# Tuning a minibinder against an ArsR family regulator

The starting design is a 67-residue minibinder that lays two helices against an ArsR family transcriptional regulator from Pseudomonadota. Every structure and binding verdict here comes from computation, not experiment.

Target sequence: MDKNTAVTVFESLASGVRLDIFRLLVRAAPDGCVAGQIAAELDLPPTNLSFHLKALTQSGLLTVEQEGRYLRYRANTTLMFGLVDYLTAECCNGVACVEPTLDTDPAR

Starting binder: GARERRLRRRIGLLETHIEVSEIGIEMISRLSPGENTGDNAMKKRILQAQAAAFRRMLAATRRELAS

A model of the two together, with the target as the first chain:
């Protein structure tokens, strides 16, 4: 995983709601959840949930499958393991370190 | 002002790093016994150490904000 991908994935998790969604779907793996199940479990308004699901899907952290008239979401654990590898690599030998990649630099 | 905004941003980032580390630990812990060997055990230990370090930094940053 390159640095730009790691930053994109990490930024998509920089929300309490998106962290809650992703953790729920990790725990529901491999089956995942339909959107209504996620909304009920997290007590989220459907429009708020749709916004966050879109963001997580666009970053690649979720996959979506159409099951008839429902959308089923699953955690992309392969991508998340890629982030874990980036963060835990012999980072002093490479690009990954324990420092937050976004905290020390102004975004431009 | 700017000091308060900087400290609050740092708190949010540390919280995110802690949560990402905890999710990684949980994902490794859910691996089957045959999959949870060598590298994965080491990665779990590293994530645990990183989360502990981030929690100490978070506590220190919160104390600085409160002062």
């Amino acid at each position: 995983m390159d640095k730009n991908t790691a930053v994109t994935v990490f930024e998509s998790l920089a929300s309490g709601v998106r962290l809650d969604i992703f953790r729920l779907l990790v725990r529901a793996a491999p089956d995942g959840c339909v959107a209504g199940q996620i909304a009920a479990e997290l007590d989220l308004p459907p429009t708020n949930l749709s916004f966050h699901l879109k963001a997580l899907t666009q970053s690649g952290l979720l996959t979506v499958e159409q099951e008839g008239r429902y959308l089923r979401y699953r955690a992309n654990t392969t991508l998340m393991f890629g982030l874990v590898d980036y963060l835990t690599a012999e980072c002093c030998n490479g690009v990954a370190c324990v420092e937050p990649t976004l905290d020390t630099d102004p975004a431009r | 002002g700017a000091r308060e905004r900087r400290l609050r941003r740092r708190i949010g980032l540390l919280e995110t790093h802690i949560e990402v580390s905890e999710i990684g630990i949980e994902m490794i812990s859910r691996l089957s016994p045959g999959e949870n060997t060598g590298d994965n055990a080491m990665k779990k230990r590293i994530l645990q150490a990183q989360a502990a370090a981030f929690r100490r930094m978070l506590a220190a940053t919160r104390r600085e904000l409160a002062s």

On the binder's first helix, Thr16, His17 and Val20 gather around target Phe10, while Ile23 and Met27 cover a largely hydrophobic patch formed by target Phe22, Val26, Thr77, Met80 and Phe81. Binder Glu19 pairs with target Arg23, and binder Glu26 with Arg23 and Arg27. The second helix runs past target Val84, Asp85 and Thr88 to Val98 in the target's C-terminal loop. Each candidate is made from, and compared with, the best design so far, called the template.

1. Is complex formation favoured or disfavoured by A49R? Neither; predicted binding is about the same. Position 49, on the binder's second helix, makes no lasting contact with the target as either alanine or arginine, so the added length and charge appear to go unused. The starting design remains the template.

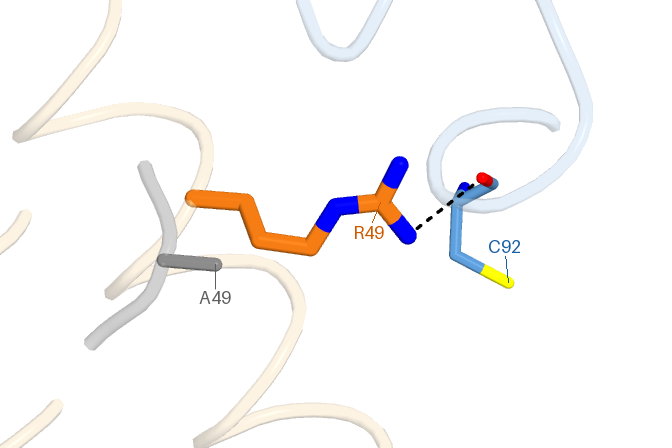
A49R near target Cys92, with the old side chain in gray, the new one in orange and the target in blue. Dashes in these pictures mark polar contacts in a single prediction; a bond that most other predictions lack is treated as absent in the text.

2. Does the variant with R9M and H17Q bind more tightly than the template? No; binding is predicted to be weaker. Binder Arg9 only grazes target Asp103, and methionine finds no steady partner. Binder His17 rests against target Phe10 and Pro100, whereas glutamine keeps only Phe10. A looser hold on the target's loop may be the cost, though the mutations are not tested separately. Neither is kept.

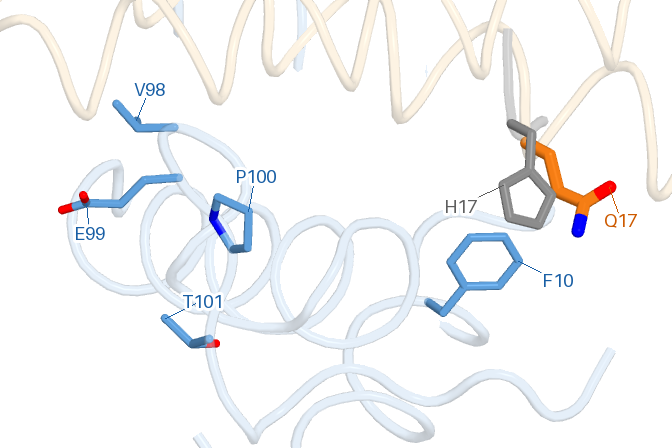
H17Q with target Phe10 and Val98 through Thr101.

3. What verdict describes the predicted consequence of L13Y, M27T and I46F for binding? Decline, and a large one. In the template, binder Leu13 meets target Asp103, Ile46 meets target Thr88, and Met27 lies across the hydrophobic patch. The candidate cannot be placed reliably on the target, so its contacts are unknown. Short, polar threonine plausibly covers the patch poorly, but either new aromatic ring could also interfere. The template stands.

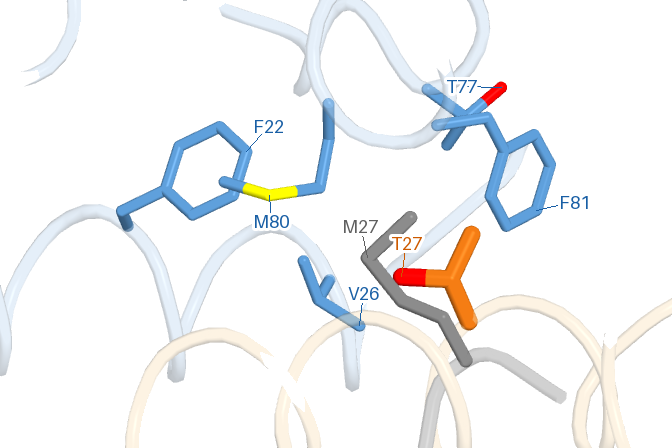
M27T among target Phe22, Val26, Thr77, Met80 and Phe81.

4. Do H17E, G24L and M27K make this a better or a worse binder? A far worse binder, by prediction, with no dependable bound arrangement to inspect. Lysine would bring a charge to where binder Met27 touches target Val26, Met80 and Phe81, and burying an unpaired charge is costly. That is a reasonable suspicion, but the mutations beside target Phe10 and Val84 cannot be cleared on this result. All three are dropped.

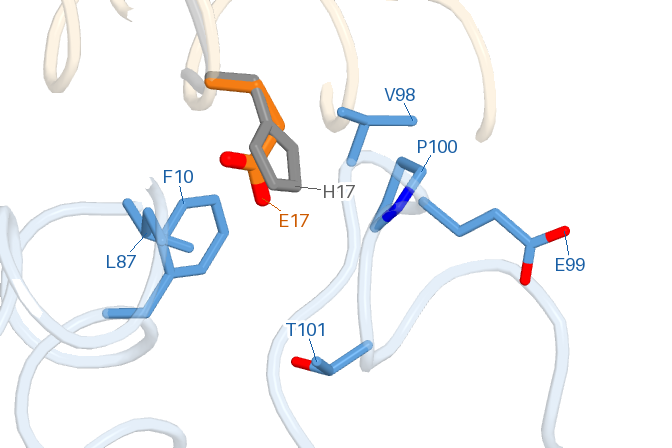
H17E, laid onto the template's pose, with target Phe10, Leu87, Pro100 and Thr101.

5. Is E19N a favourable change for binding the target? Yes, it is predicted to be favourable. Asparagine keeps the contact with target Leu19 but gives up glutamate's salt bridge to target Arg23. Elsewhere, binder Val20 gains target Leu83, and binder Lys43 gains target Val84. Salt bridges must repay the cost of shedding water, so this one may be worth less than the closer seating that a shorter, neutral residue seems to allow. E19N enters the template.

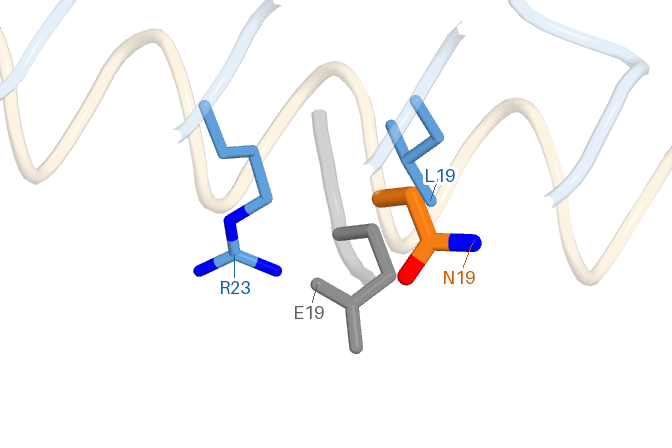
E19N beside target Leu19 and Arg23.

6. How do H17D, G24L and M27F rate as a modification to binding? Beneficial, most likely, according to the computation. Binder His17 by now touches only target Phe10; aspartate adds Pro100 and hydrogen bonds to the backbone and side chain of Thr101. Where binder Gly24 hardly reaches target Val84, leucine nestles against Met80, Leu83 and Val84. Binder Phe27 keeps target Thr77, Met80 and Phe81 but loses Val26. Nearby packing shifts too, with binder Ile23 trading target Met80 for Leu19. Both loop anchoring and fuller hydrophobic packing may contribute, and all three mutations carry forward.

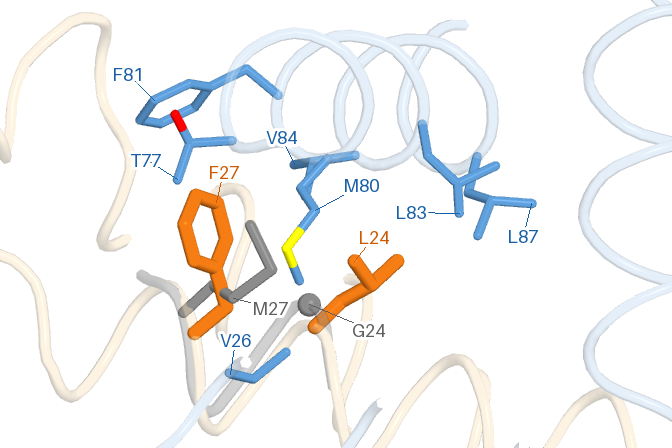
M27F and G24L with target Val26, Thr77, Met80, Phe81, Leu83 and Val84.

7. Is complex formation favoured or disfavoured by L24G, F27M and F54Y? Disfavoured, the model predicts. Restoring glycine at binder position 24 gives up the packing against target Met80, Leu83 and Val84, although Met27 recovers target Val26. Binder Tyr54 exchanges contact with target Pro100 for a hydrogen bond to the backbone of Glu99. The space left by leucine is a plausible cause, though it is not isolated here. The template keeps Leu24, Phe27 and Phe54.

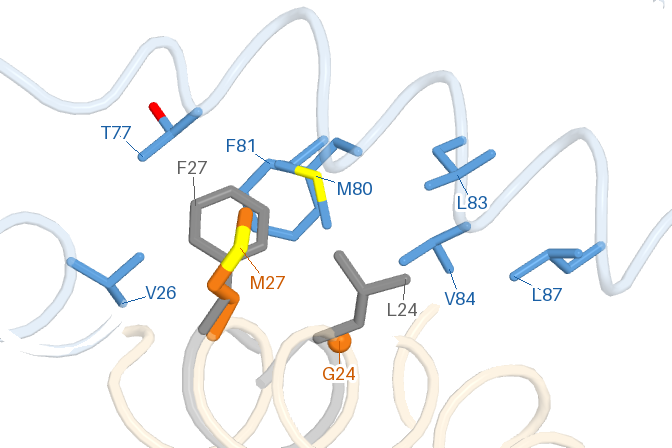
F27M and L24G with target Val26, Thr77, Met80, Phe81, Leu83 and Val84.

8. Does the variant with L13K and N19V bind more tightly than the template? No; modelled binding is weaker. Valine touches target Leu19 just as asparagine does. Binder Lys13 stays against target Asp103, without forming a salt bridge, and loses Leu102. Binder Asp17 also loses target Pro100 and its bond to the Thr101 backbone, while binder Thr16 leaves target Ala14. A disturbed grip on the loop may explain the decline, and neither mutation is kept.

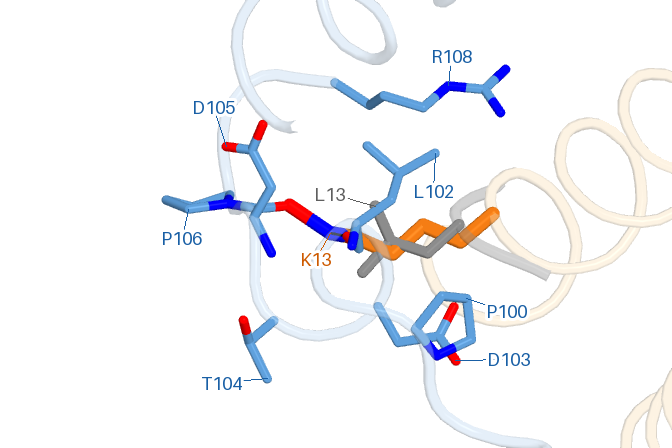
L13K with target Pro100, Leu102, Asp103 and Asp105.

9. What is the expected effect of D17N, V20L and E26R on binding? Decline. Binder Glu26 forms a salt bridge with target Arg27, whereas arginine makes no stable contact, as like charges would suggest. Binder Asn17 still hydrogen bonds to target Thr101 but loses the backbone bond and Pro100. Binder Leu20 meets the same target residues as valine, Phe10 and Leu13. The charge reversal is a natural suspect, though the blame may be shared. The template is unchanged.

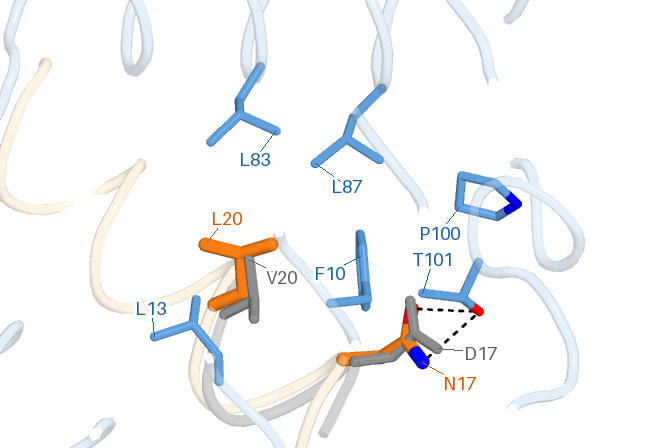
D17N and V20L with target Phe10, Leu13, Pro100 and Thr101.

10. Would you judge that L13A and S21R give a better or a worse binder? A better binder, in the prediction. Alanine at binder position 13 keeps target Leu102 and Asp103, so leucine's bulk seems unnecessary. Binder Ser21 has no regular partner, but arginine reaches target Leu87, presumably using the hydrocarbon stretch of its side chain. Binder Thr16 also regains target Phe10, while binder Gln50 loses target Ala96. Either mutation could supply the gain, and both join the template.

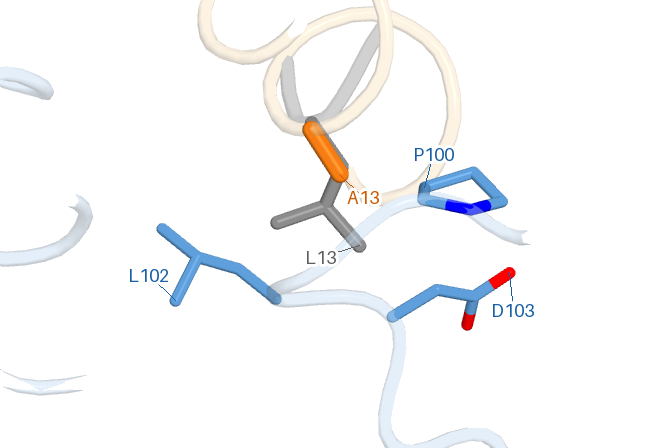
L13A beside target Pro100, Leu102 and Asp103.

11. Could you say whether F27V, L47D and F54N are favourable for binding? No, they are predicted to be strongly unfavourable. In the template, binder Phe27 covers target Thr77, Met80 and Phe81; Leu47 covers target Val84, Leu87 and Thr88; and Phe54 covers target Val98 through Pro100. The candidate yields no trustworthy complex. Making these side chains smaller, charged and polar, respectively, probably strips too much hydrophobic surface from both helices. None carries forward.

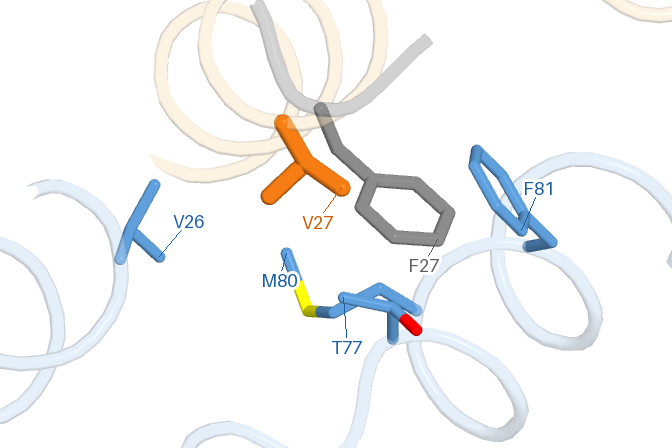
F27V among target Val26, Thr77, Met80 and Phe81.

12. How would you rate R10K, A13M and D17N? Neutral, most likely, as computed binding scarcely moves. Binder Lys10 lacks arginine's salt bridge to target Asp103, Met13 swaps target Asp103 for Asp105, and Asn17 retains only target Phe10. Binder Ile46 gains target Gly94, but other loop contacts fall away. The contacts do not explain why so much loss is tolerated, which cautions against calling the hydrogen bonds of Asp17 essential. The template stays.

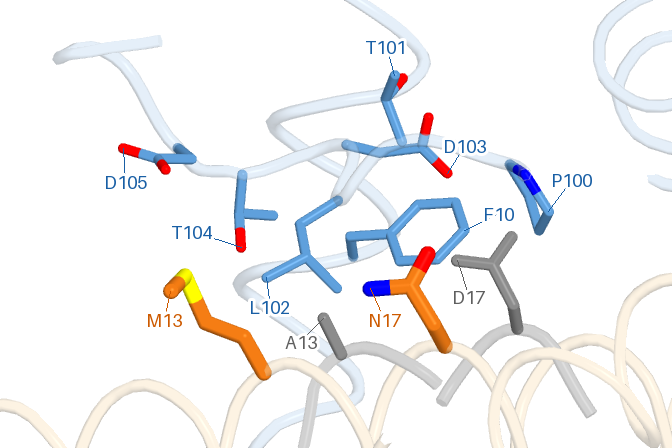
D17N and A13M with target Phe10 and Pro100 through Asp105.

13. Do L24K, E26D and K43T favour or disfavour complex formation? They are predicted to disfavour it heavily, and no credible placement emerges. Lysine would put a charge where binder Leu24 meets target Met80, Leu83 and Val84. The shorter Asp26 might not reach target Arg27, and Thr43 cannot reproduce lysine's salt bridge to target Asp85. Any of these inferred losses could matter, and the candidate is set aside.

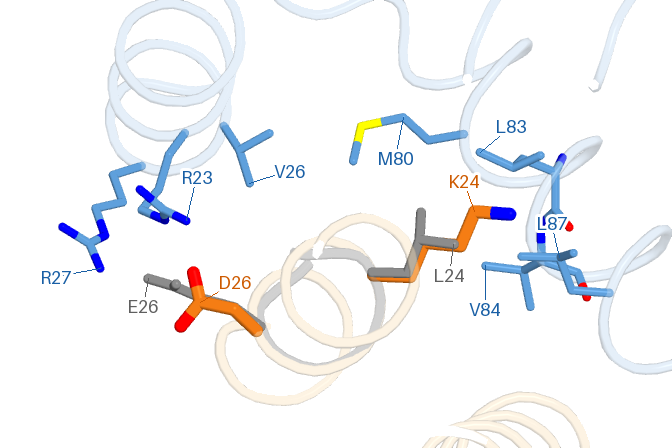
L24K and E26D, laid onto the template's pose, with target Arg23, Arg27, Met80, Leu83 and Val84.

14. Does the variant with L24A, I28L and A49R bind more tightly than the template? No, predicted binding is essentially unchanged. Binder Ala24 only brushes target Met80 and Val84, Leu28 takes over isoleucine's contact with Val84, and Arg49 again has no partner. Nothing in the contacts clearly compensates for the lost packing, so a large side chain at position 24 appears dispensable, at least alongside Leu28. The template is retained.

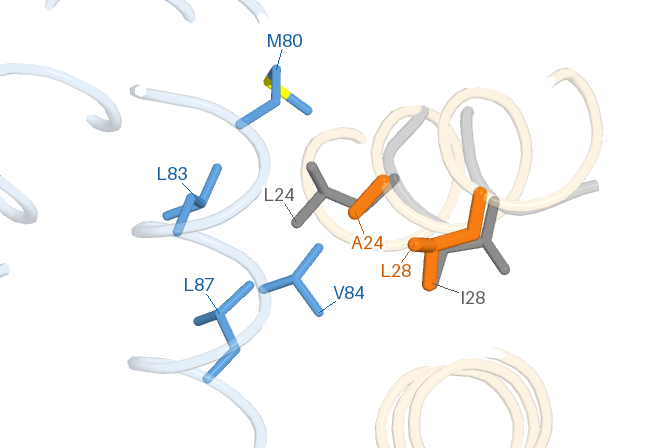
L24A and I28L with target Met80, Leu83, Val84 and Leu87.

15. Which verdict gives the modelled effect of N40L and F54Y on binding? None. Binder Leu40 settles against target Phe81, which asparagine only skims. Binder Tyr54 keeps target Val98 and bonds to the backbone of Glu99, but gives up packing against Glu99 and Pro100. Gains and losses may cancel. This also hints that the decline in candidate 7 owes more to its two reversions than to tyrosine. Neither mutation is adopted.

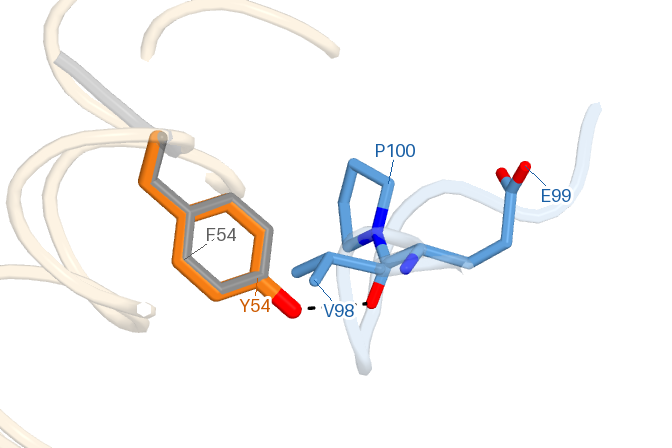
F54Y beside target Val98, Glu99 and Pro100.

16. Do F27W, S32P and D39E make a better or a worse binder? Neither; it is expected to stay comparable. Binder Trp27 keeps target Thr77, Met80 and Phe81 and adds Val26, so the patch seems to accept a larger ring without rewarding it. Binder positions 32 and 39 have no sustained contact with the target before or after. The template holds.

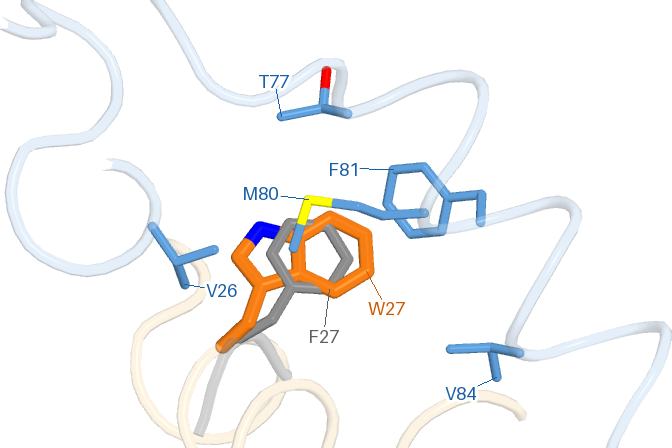
F27W among target Val26, Thr77, Met80, Phe81 and Val84.

The best design is candidate 10, which carries L13A, H17D, E19N, S21R, G24L and M27F. It is predicted to bind far better than the start, and its interface is modelled with confidence.

Final binder: GARERRLRRRIGALETDINVREILIEFISRLSPGENTGDNAMKKRILQAQAAAFRRMLAATRRELAS

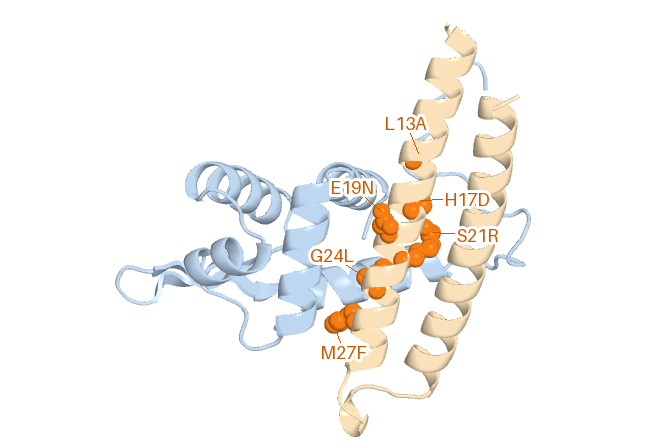
The final complex, with the target in pale blue, the binder in pale orange and side chains that differ from the start as orange spheres.

The predictions favour a binder with a hydrophobic centre, in which Val20, Ile23, Leu24, Phe27 and Leu47 cover the target's helices and an aromatic residue at position 54 lies against target Val98. Binder position 27 suits a large nonpolar side chain, with phenylalanine and tryptophan faring similarly. Position 24 suits leucine but can tolerate alanine.

Around that centre, the predictions prefer asparagine to glutamate at binder position 19, the only gain traced to a single mutation. They also favour binder Ala13 together with Arg21, and support keeping Glu26 opposite target Arg27 and Lys43 opposite target Asp85. Binder Asp17 fits the loop at target Thr101, although asparagine can be tolerated. The changes to avoid, all judged from combined mutations, are charges at binder positions 24, 27 and 47, short side chains at 27 and 54, and a positive charge at 26.